Student: The target is a DNA-binding FrmR family transcriptional regulator from the Bacteroidota/Chlorobiota group.

Target sequence: MQLSDDKREDFRSRLSRIEGQVRGVQRMVEEDRYCGDVLNQIHSVQQALKSVERKILRNHLETCLTDAVQSGDEEARQEGYDEFMNLLKTRI

Starting minibinder sequence: MSEEEARKIFEEGEKAKKRFEELAKEYKEKKGEDPRVDAVAEEFELKFEKLRNLYENGEYSEDDMEFFLSILKIANTFLASQIAH

The predicted pose of the binder on its target:
Amino acid sequence: MQLSDDKREDFRSRLSRIEGQVRGVQRMVEEDRYCGDVLNQIHSVQQALKSVERKILRNHLETCLTDAVQSGDEEARQEGYDEFMNLLKTRI
Amino acid sequence: MSEEEARKIFEEGEKAKKRFEELAKEYKEKKGEDPRVDAVAEEFELKFEKLRNLYENGEYSEDDMEFFLSILKIANTFLASQIAH
């Protein structure tokens, strides 16, 4: 995966925030917090991870598409098409 | 996000669907039947249905709706590139 510096920092920052959220869940468990509150926070972590996954996936698809569209090589275009289909079927 | 903003995103999805149908027809006319285009069409419809359900159920998550819309647009650009080559 090749990332621009801006995208790399954005993804890293989002993951760092999620790490803090997970540590927050750990503290809630250690404090014997109400189960419903712990589960709600876990759900929040899951949604944050899903958001990052979708951003990474979208960035990858856009990069692969751009490279394939700009290529004059038929084999490279076919490889990009196969990768695009694989991501659609397995990751989305 | 507001219903108006969600409606605009869904309308963009409808335009992307119409565009896809045009591109699939053009591909068939120029390159013939291709099972890979059929597979893209199936996935396109599944992703469009996800966008439609979000809108119709009032689930106006900007992150979710923009994600599916972007996927539809990327699929159109990819199919258009396959026609050109």
């Amino acid at each position: 995966m090749q990332l621009s510096d801006d995208k790399r920092e954005d993804f890293r920052s989002r993951l760092s925030r999620i790490e803090g959220q997970v540590r927050g869940v750990q503290r809630m468990v250690e404090e014997d917090r109400y189960c419903g509150d712990v589960l709600n926070q876990i759900h929040s972590v899951q949604q944050a991870l899903k958001s990052v996954e979708r951003k990474i996936l979208r960035n990858h698809l856009e990069t692969c598409l751009t490279d394939a569209v700009q290529s004059g090589d038929e084999e490279a275009r076919q490889e990009g098409y196969d990768e695009f289909m694989n991501l659609l079927k397995t990751r989305i | 996000m507001s219903e108006e903003e969600a409606r605009k995103i869904f309308e963009e999805g409808e335009k992307a669907k119409k565009r896809f149908e045009e591109l699939a027809k053009e591909y068939k006319e120029k390159k013939g039947e291709d099972p890979r285009v059929d597979a893209v069409a199936e996935e396109f419809e599944l992703k469009f249905e996800k966008l439609r359900n979000l809108y119709e159920n009032g689930e106006y998550s900007e992150d979710d709706m923009e994600f599916f819309l972007s996927i539809l647009k990327i699929a159109n650009t990819f199919l258009a590139s396959q026609i050109a080559h």

Tutor: All the structures and effects on binding here come from computation rather than measurement.

Student: What does Q82M, in the binder's third helix, do?

Tutor: It is predicted to be advantageous. The original glutamine only grazes target Y81, whereas methionine packs against it. A flexible, nonpolar side chain is a good partner for an aromatic ring, which probably explains the gain. Elsewhere, binder K47 picks up target L88, and binder V40 loses touch with target Y81. This mutant becomes the reference, the design on which further mutations are made and judged.

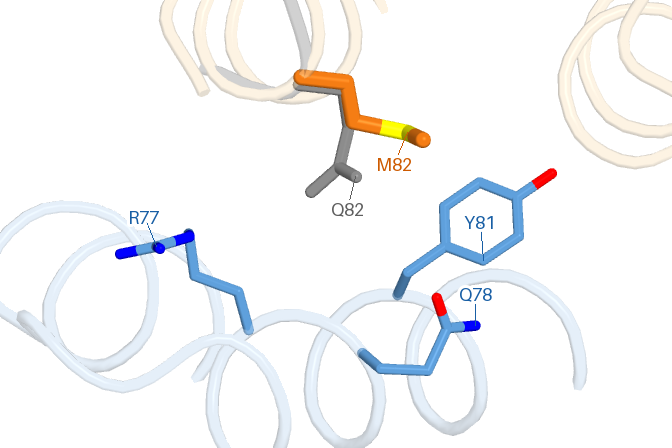
Q82M beside target R77, Q78 and Y81, with the old side chain in gray, the new one in orange and target residues in blue. Here and below, any dashes link polar atoms that lie close in one sampled model; only those that persist from model to model count as bonds in the text.

Student: What about F78Y, a turn earlier in that helix?

Tutor: It is predicted to be tolerated, with no real change. Both rings lie against target L65, Y81 and F84, and tyrosine trades a contact with target C64 for one with M85. This largely nonpolar patch seems to accept the hydroxyl without rewarding it. The reference keeps F78.

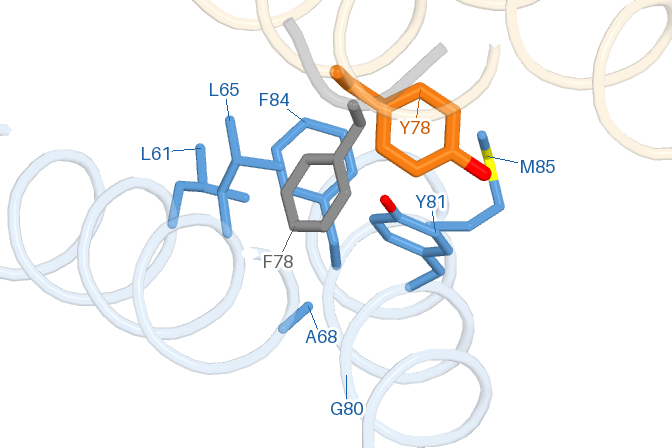
F78Y among target L65, Y81, F84 and M85.

Student: How does E43W, in the second helix, fare?

Tutor: The calculation disfavors it. Glutamate lies along target L88 and K89. Tryptophan keeps L88 and reaches target I92 but leaves K89, while binder K47 loses its hold on L88 and binder F67 loses I92. New contacts elsewhere do not make up for this. The large ring may disturb its neighbors, and it removes a negative charge beside a target lysine. E43 stays.

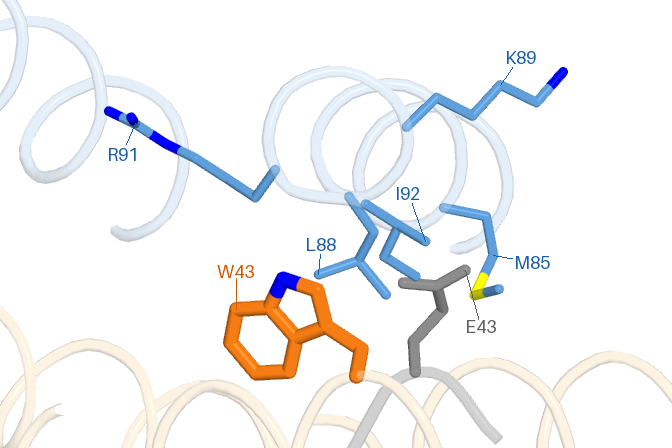
E43W near target L88, K89 and I92.

Student: And F78L, which removes the ring?

Tutor: This mutant is expected to bind about as well as the reference. Leucine still meets target L65, Y81 and F84, giving up only C64. I infer that nonpolar bulk matters more here than aromaticity. The mutation is not carried forward.

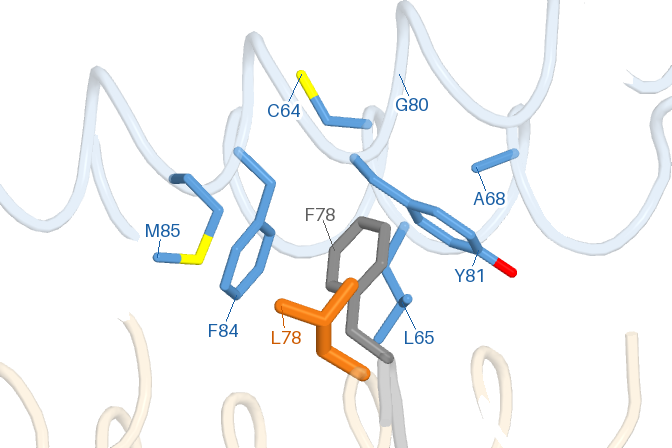
F78L with target C64, L65, Y81 and F84.

Student: What happens with I74M, in the third helix?

Tutor: The mutant is expected to be a stronger binder. Isoleucine touches target E62 and F84, and methionine keeps both while adding L61 and L65, although binder K47 no longer rests on target L88. Isoleucine branches close to the backbone, so the longer, unbranched methionine can probably thread farther between these helical target residues. The reference now carries I74M/Q82M.

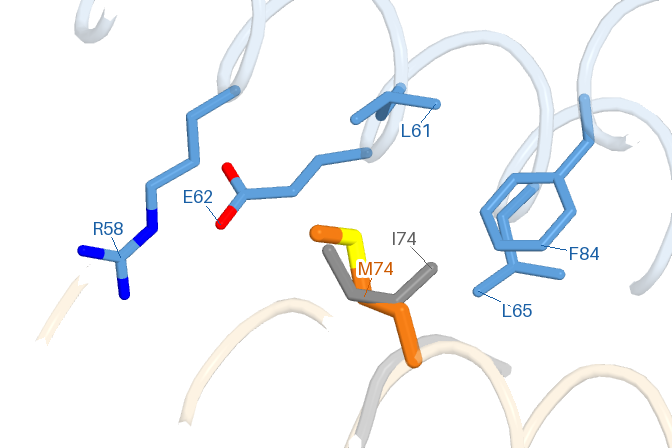
I74M among target L61, E62, L65 and F84.

Student: Does T77V, a turn farther along, change anything?

Tutor: The calculation is indifferent to it. Threonine rests on target L65, while the similarly sized valine contacts target Q70. Binder M74 also shifts from target L61 and E62 to T66 and V69, and binder F78 loses L65. The contacts seem to be redistributed with no net benefit, so T77 remains.

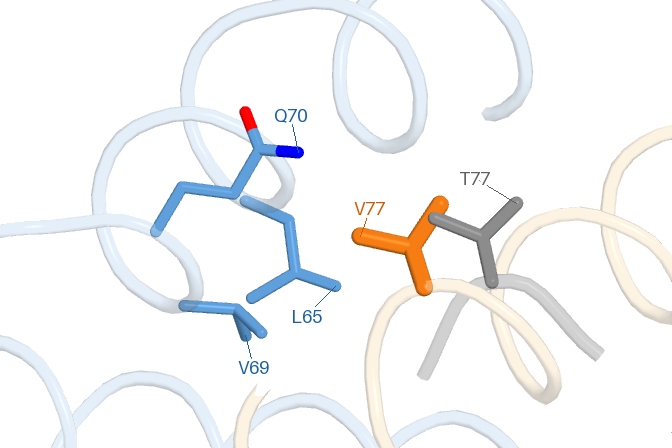
T77V near target L65, V69 and Q70.

Student: What about the pair F78Y/S81Y?

Tutor: Together they are predicted to be damaging. Binder S81 hydrogen-bonds to target Y81 and lies against it. Its replacement loses that bond, though it gains one to the backbone of target V69 and touches target V69, R77 and Y81. Binder position 78 loses target M85. Since F78Y alone was tolerated on an earlier reference, suspicion falls on S81Y, whose extra contacts may not repay the serine's lost bond. The pair is set aside.

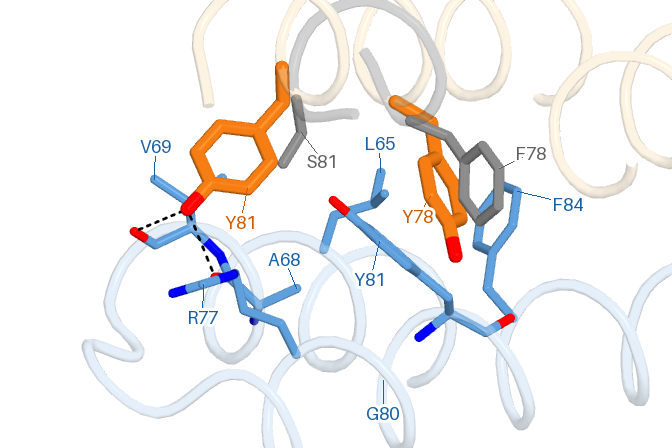
F78Y/S81Y with target L65, V69, R77, Y81 and F84.

Student: How does E43D/I71K come out?

Tutor: It is strongly disfavored by the calculation, and the reference stands. Before the change, binder E43 contacts target L88 and K89, and I71, in the third helix, contacts target I92. The mutant cannot be placed reliably on the target, so there are no new contacts to interpret. Lysine may put a charge in nonpolar surroundings, and aspartate may fall short of glutamate's reach, but their effects cannot be separated.

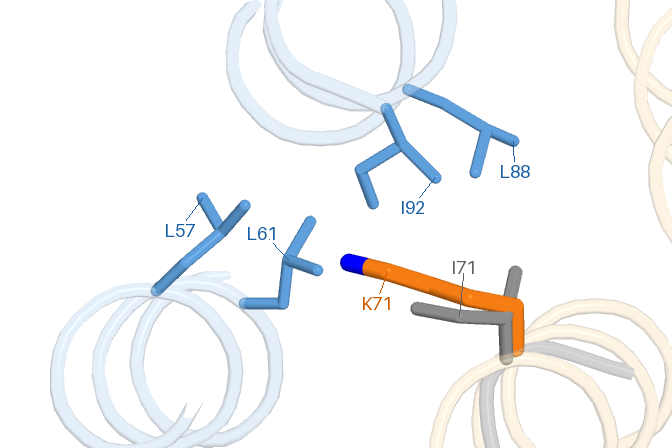
I71K, with the mutant laid onto the reference's pose, near target L57, L61, L88 and I92.

Student: What does F78R do?

Tutor: It is predicted to be severely damaging. In the current reference, F78 nestles among target L65, Y81, F84 and M85. With arginine, no trustworthy bound arrangement emerges. Tyrosine and leucine were both accepted here, so the likely problem is the cost of burying a charge in a nonpolar patch. The reference is unchanged.

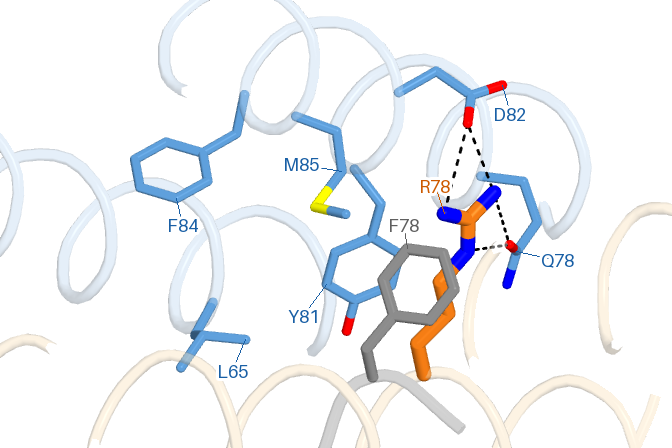
F78R with target L65, Y81, F84 and M85.

Student: And F67W, earlier in the third helix?

Tutor: A weaker binder is expected. Phenylalanine spans target R54, R58 and I92. Tryptophan keeps the arginines and adds target L57 but loses I92, and binder I71 loses I92 as well. The larger ring may prevent the target's terminal isoleucine from settling against these two binder residues. F67 is retained.

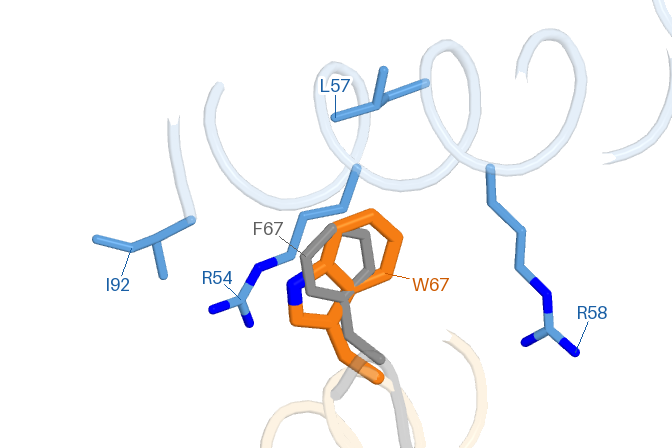
F67W among target R54, L57, R58 and I92.

Student: What is the result for I71V?

Tutor: It is predicted to be tolerated, without a gain. Valine is one carbon smaller but still reaches target I92, just as isoleucine does. A slightly shorter nonpolar side chain appears sufficient for that contact. The reference keeps I71.

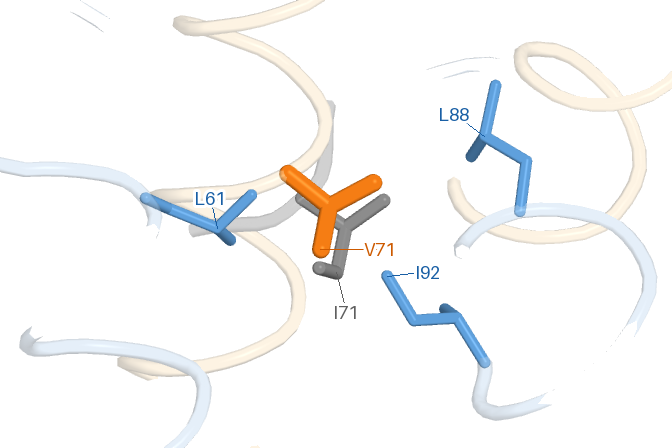
I71V near target L61, L88 and I92.

Student: How about M74Q/F78L?

Tutor: The calculation rates it level with the reference. Glutamine keeps target L65 and F84, loses L61, and hydrogen-bonds to the backbone of E62 instead of packing against that residue. Leucine holds target L65, Y81 and F84 but not M85, and binder S70 gains a hydrogen bond to target R58. Glutamine is unbranched and flexible like methionine, so its shape and the new bonds may offset the lost packing. Neither mutation is adopted.

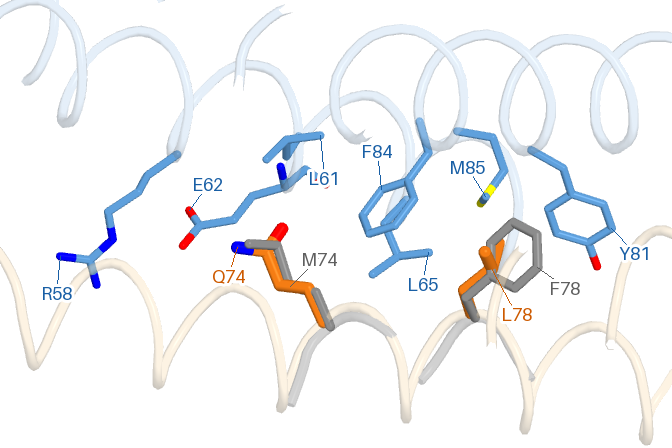
M74Q/F78L with target R58, L61, E62, L65, Y81 and F84.

Student: What does E43L give?

Tutor: This mutant is expected to be a weaker binder. Leucine retains target L88 and gains M85, but loses K89. Tryptophan also lost that lysine and was also disfavored. Glutamate may suit this spot because its carbons can lie on L88 while its charge complements K89, although no salt bridge is modelled. E43 stays.

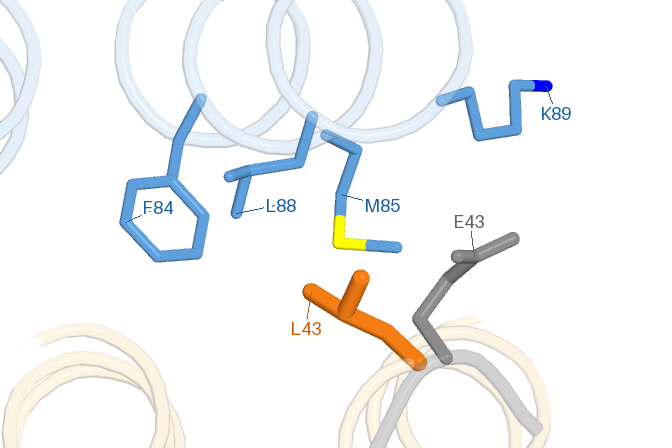
E43L beside target M85, L88 and K89.

Student: And S70Q, in the third helix?

Tutor: It is predicted to be neutral. Serine and glutamine both sit against target R58, and the longer side chain finds no additional partner. Either polar residue seems adequate beside that arginine, so S70 remains in the reference.

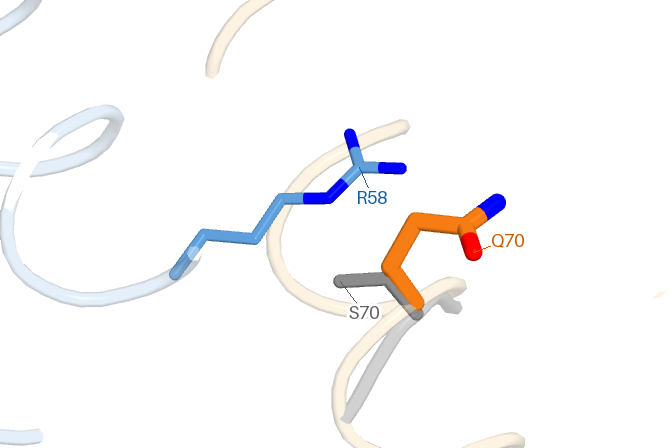
S70Q beside target R58.

Student: How does S81K fare?

Tutor: It is disfavored by the calculation. Lysine gives up both the hydrogen bond and the packing that serine has with target Y81, and touches target V69 instead. Binder S70 also loses target R58. Both larger replacements for binder S81 lose the same hydrogen bond, which suggests that a small hydroxyl side chain fits well beside the target's tyrosine. The serine is kept.

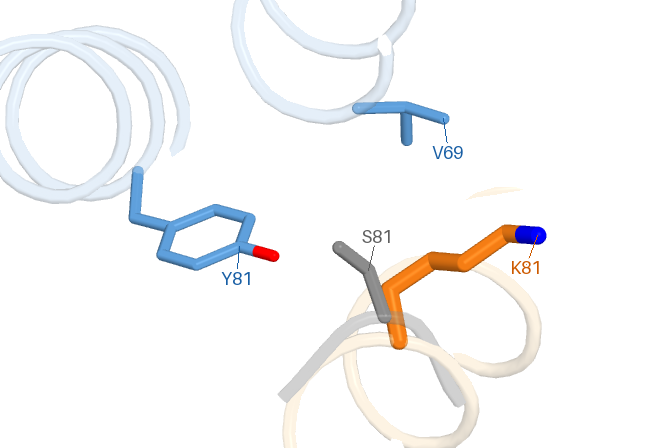
S81K near target V69 and Y81.

Student: What about D64I/F78Y, both in the third helix?

Tutor: The pair is predicted to be advantageous. Binder D64 forms a salt bridge with target R54. Isoleucine instead packs against that arginine, and neighboring binder D63 takes up the salt bridge. Y78 touches the same target residues as F78 did: L65, Y81, F84 and M85. Arginine offers a carbon stem as well as a charged tip, and the binder may now use both. F78Y was neutral on an earlier reference, which points toward D64I, but there is no mutant with D64I alone to confirm it. Both join the reference, now D64I/I74M/F78Y/Q82M.

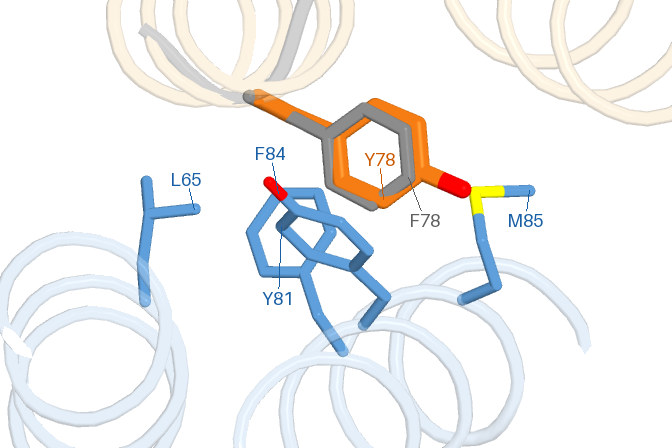
F78Y, from the D64I/F78Y mutant, among target L65, Y81, F84 and M85.

Student: What happens with A75L, in the middle of that helix?

Tutor: Binding is expected to stay much the same. Alanine only brushes target F84, while leucine reaches target L88. Some contacts appear elsewhere, including binder F68 with target I92, but binder Y78 stops packing against target L65, as does binder S81 against target Y81. The gains and losses may cancel. A75 stays.

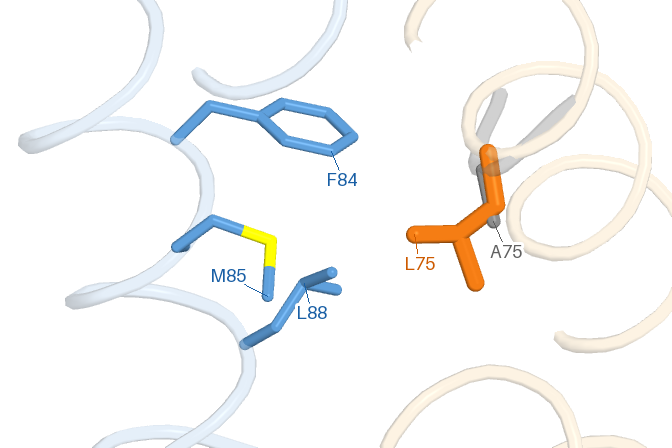
A75L near target F84, M85 and L88.

Student: And R36K, in the second helix?

Tutor: It is predicted to be tolerated, with little difference either way. Arginine hydrogen-bonds to target Q78, whereas lysine makes only glancing contact with target Q78 and D82. That bond apparently contributes little, at least when the positive charge is preserved. The reference keeps R36.

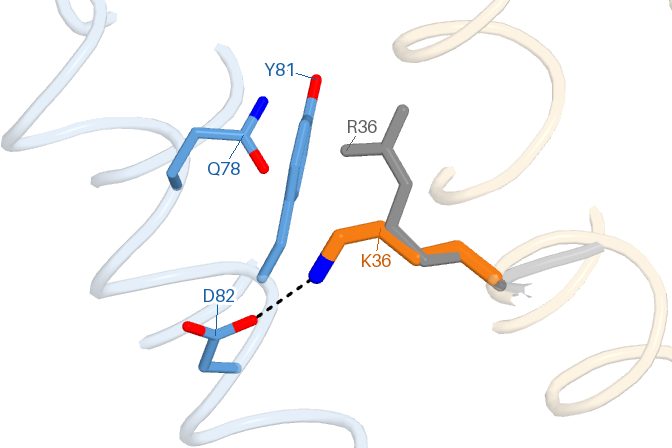
R36K near target Q78, Y81 and D82.

Student: What does M74F do?

Tutor: The mutant is expected to be a much weaker binder. Phenylalanine keeps target L61, L65 and F84, loses E62, and adds T66 and V69. Binder T77 and Y78 both lose target L65, though other binder residues gain contacts. These changes alone do not explain so large a drop. A rigid ring may fit poorly in a space to which methionine and glutamine can adapt. M74 is retained.

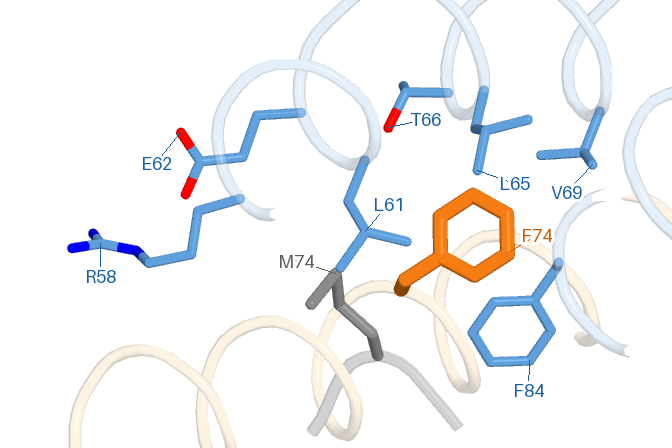
M74F among target L61, E62, L65, T66, V69 and F84.

Student: Which design comes out best overall?

Tutor: The reference carrying D64I/I74M/F78Y/Q82M. It is expected to be a far stronger binder than the starting design, and its interface is predicted with confidence.

Its sequence is: MSEEEARKIFEEGEKAKKRFEELAKEYKEKKGEDPRVDAVAEEFELKFEKLRNLYENGEYSEDIMEFFLSILKMANTYLASMIAH

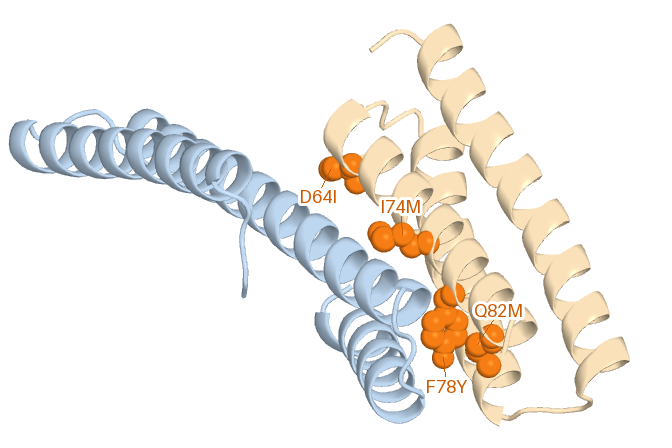
The whole final complex, with the target in pale blue, the binder in pale orange and the side chains of D64I/I74M/F78Y/Q82M as orange spheres.

Student: So what does this target want from a binder?

Tutor: The predictions favor a mostly nonpolar face on the binder's third helix, laid against target L61, L65, Y81, F84 and M85. Binder position 74 does best with a long, flexible, unbranched side chain such as methionine. Position 78 takes uncharged bulk, whether phenylalanine, tyrosine or leucine. Against target Y81, methionine is favored at binder position 82 and a small hydrogen-bonding serine at 81.

Toward the other end of that helix, the favored arrangement has binder F67 and either isoleucine or valine at 71 holding target I92, while binder I64 and D63 offer target R54 both packing and an opposite charge. On the second helix, binder E43 is preferred beside target L88 and K89. The mutations at binder positions 36, 70, 75 and 77 make little predicted difference.

On the binder, the calculation argues against arginine at 78, phenylalanine at 74, tryptophan at 67, large residues at 81, nonpolar replacements at 43, and the E43D/I71K pair. A bigger side chain that touches more of the target is not favored for that alone, so check what it gives up and what its neighbors lose.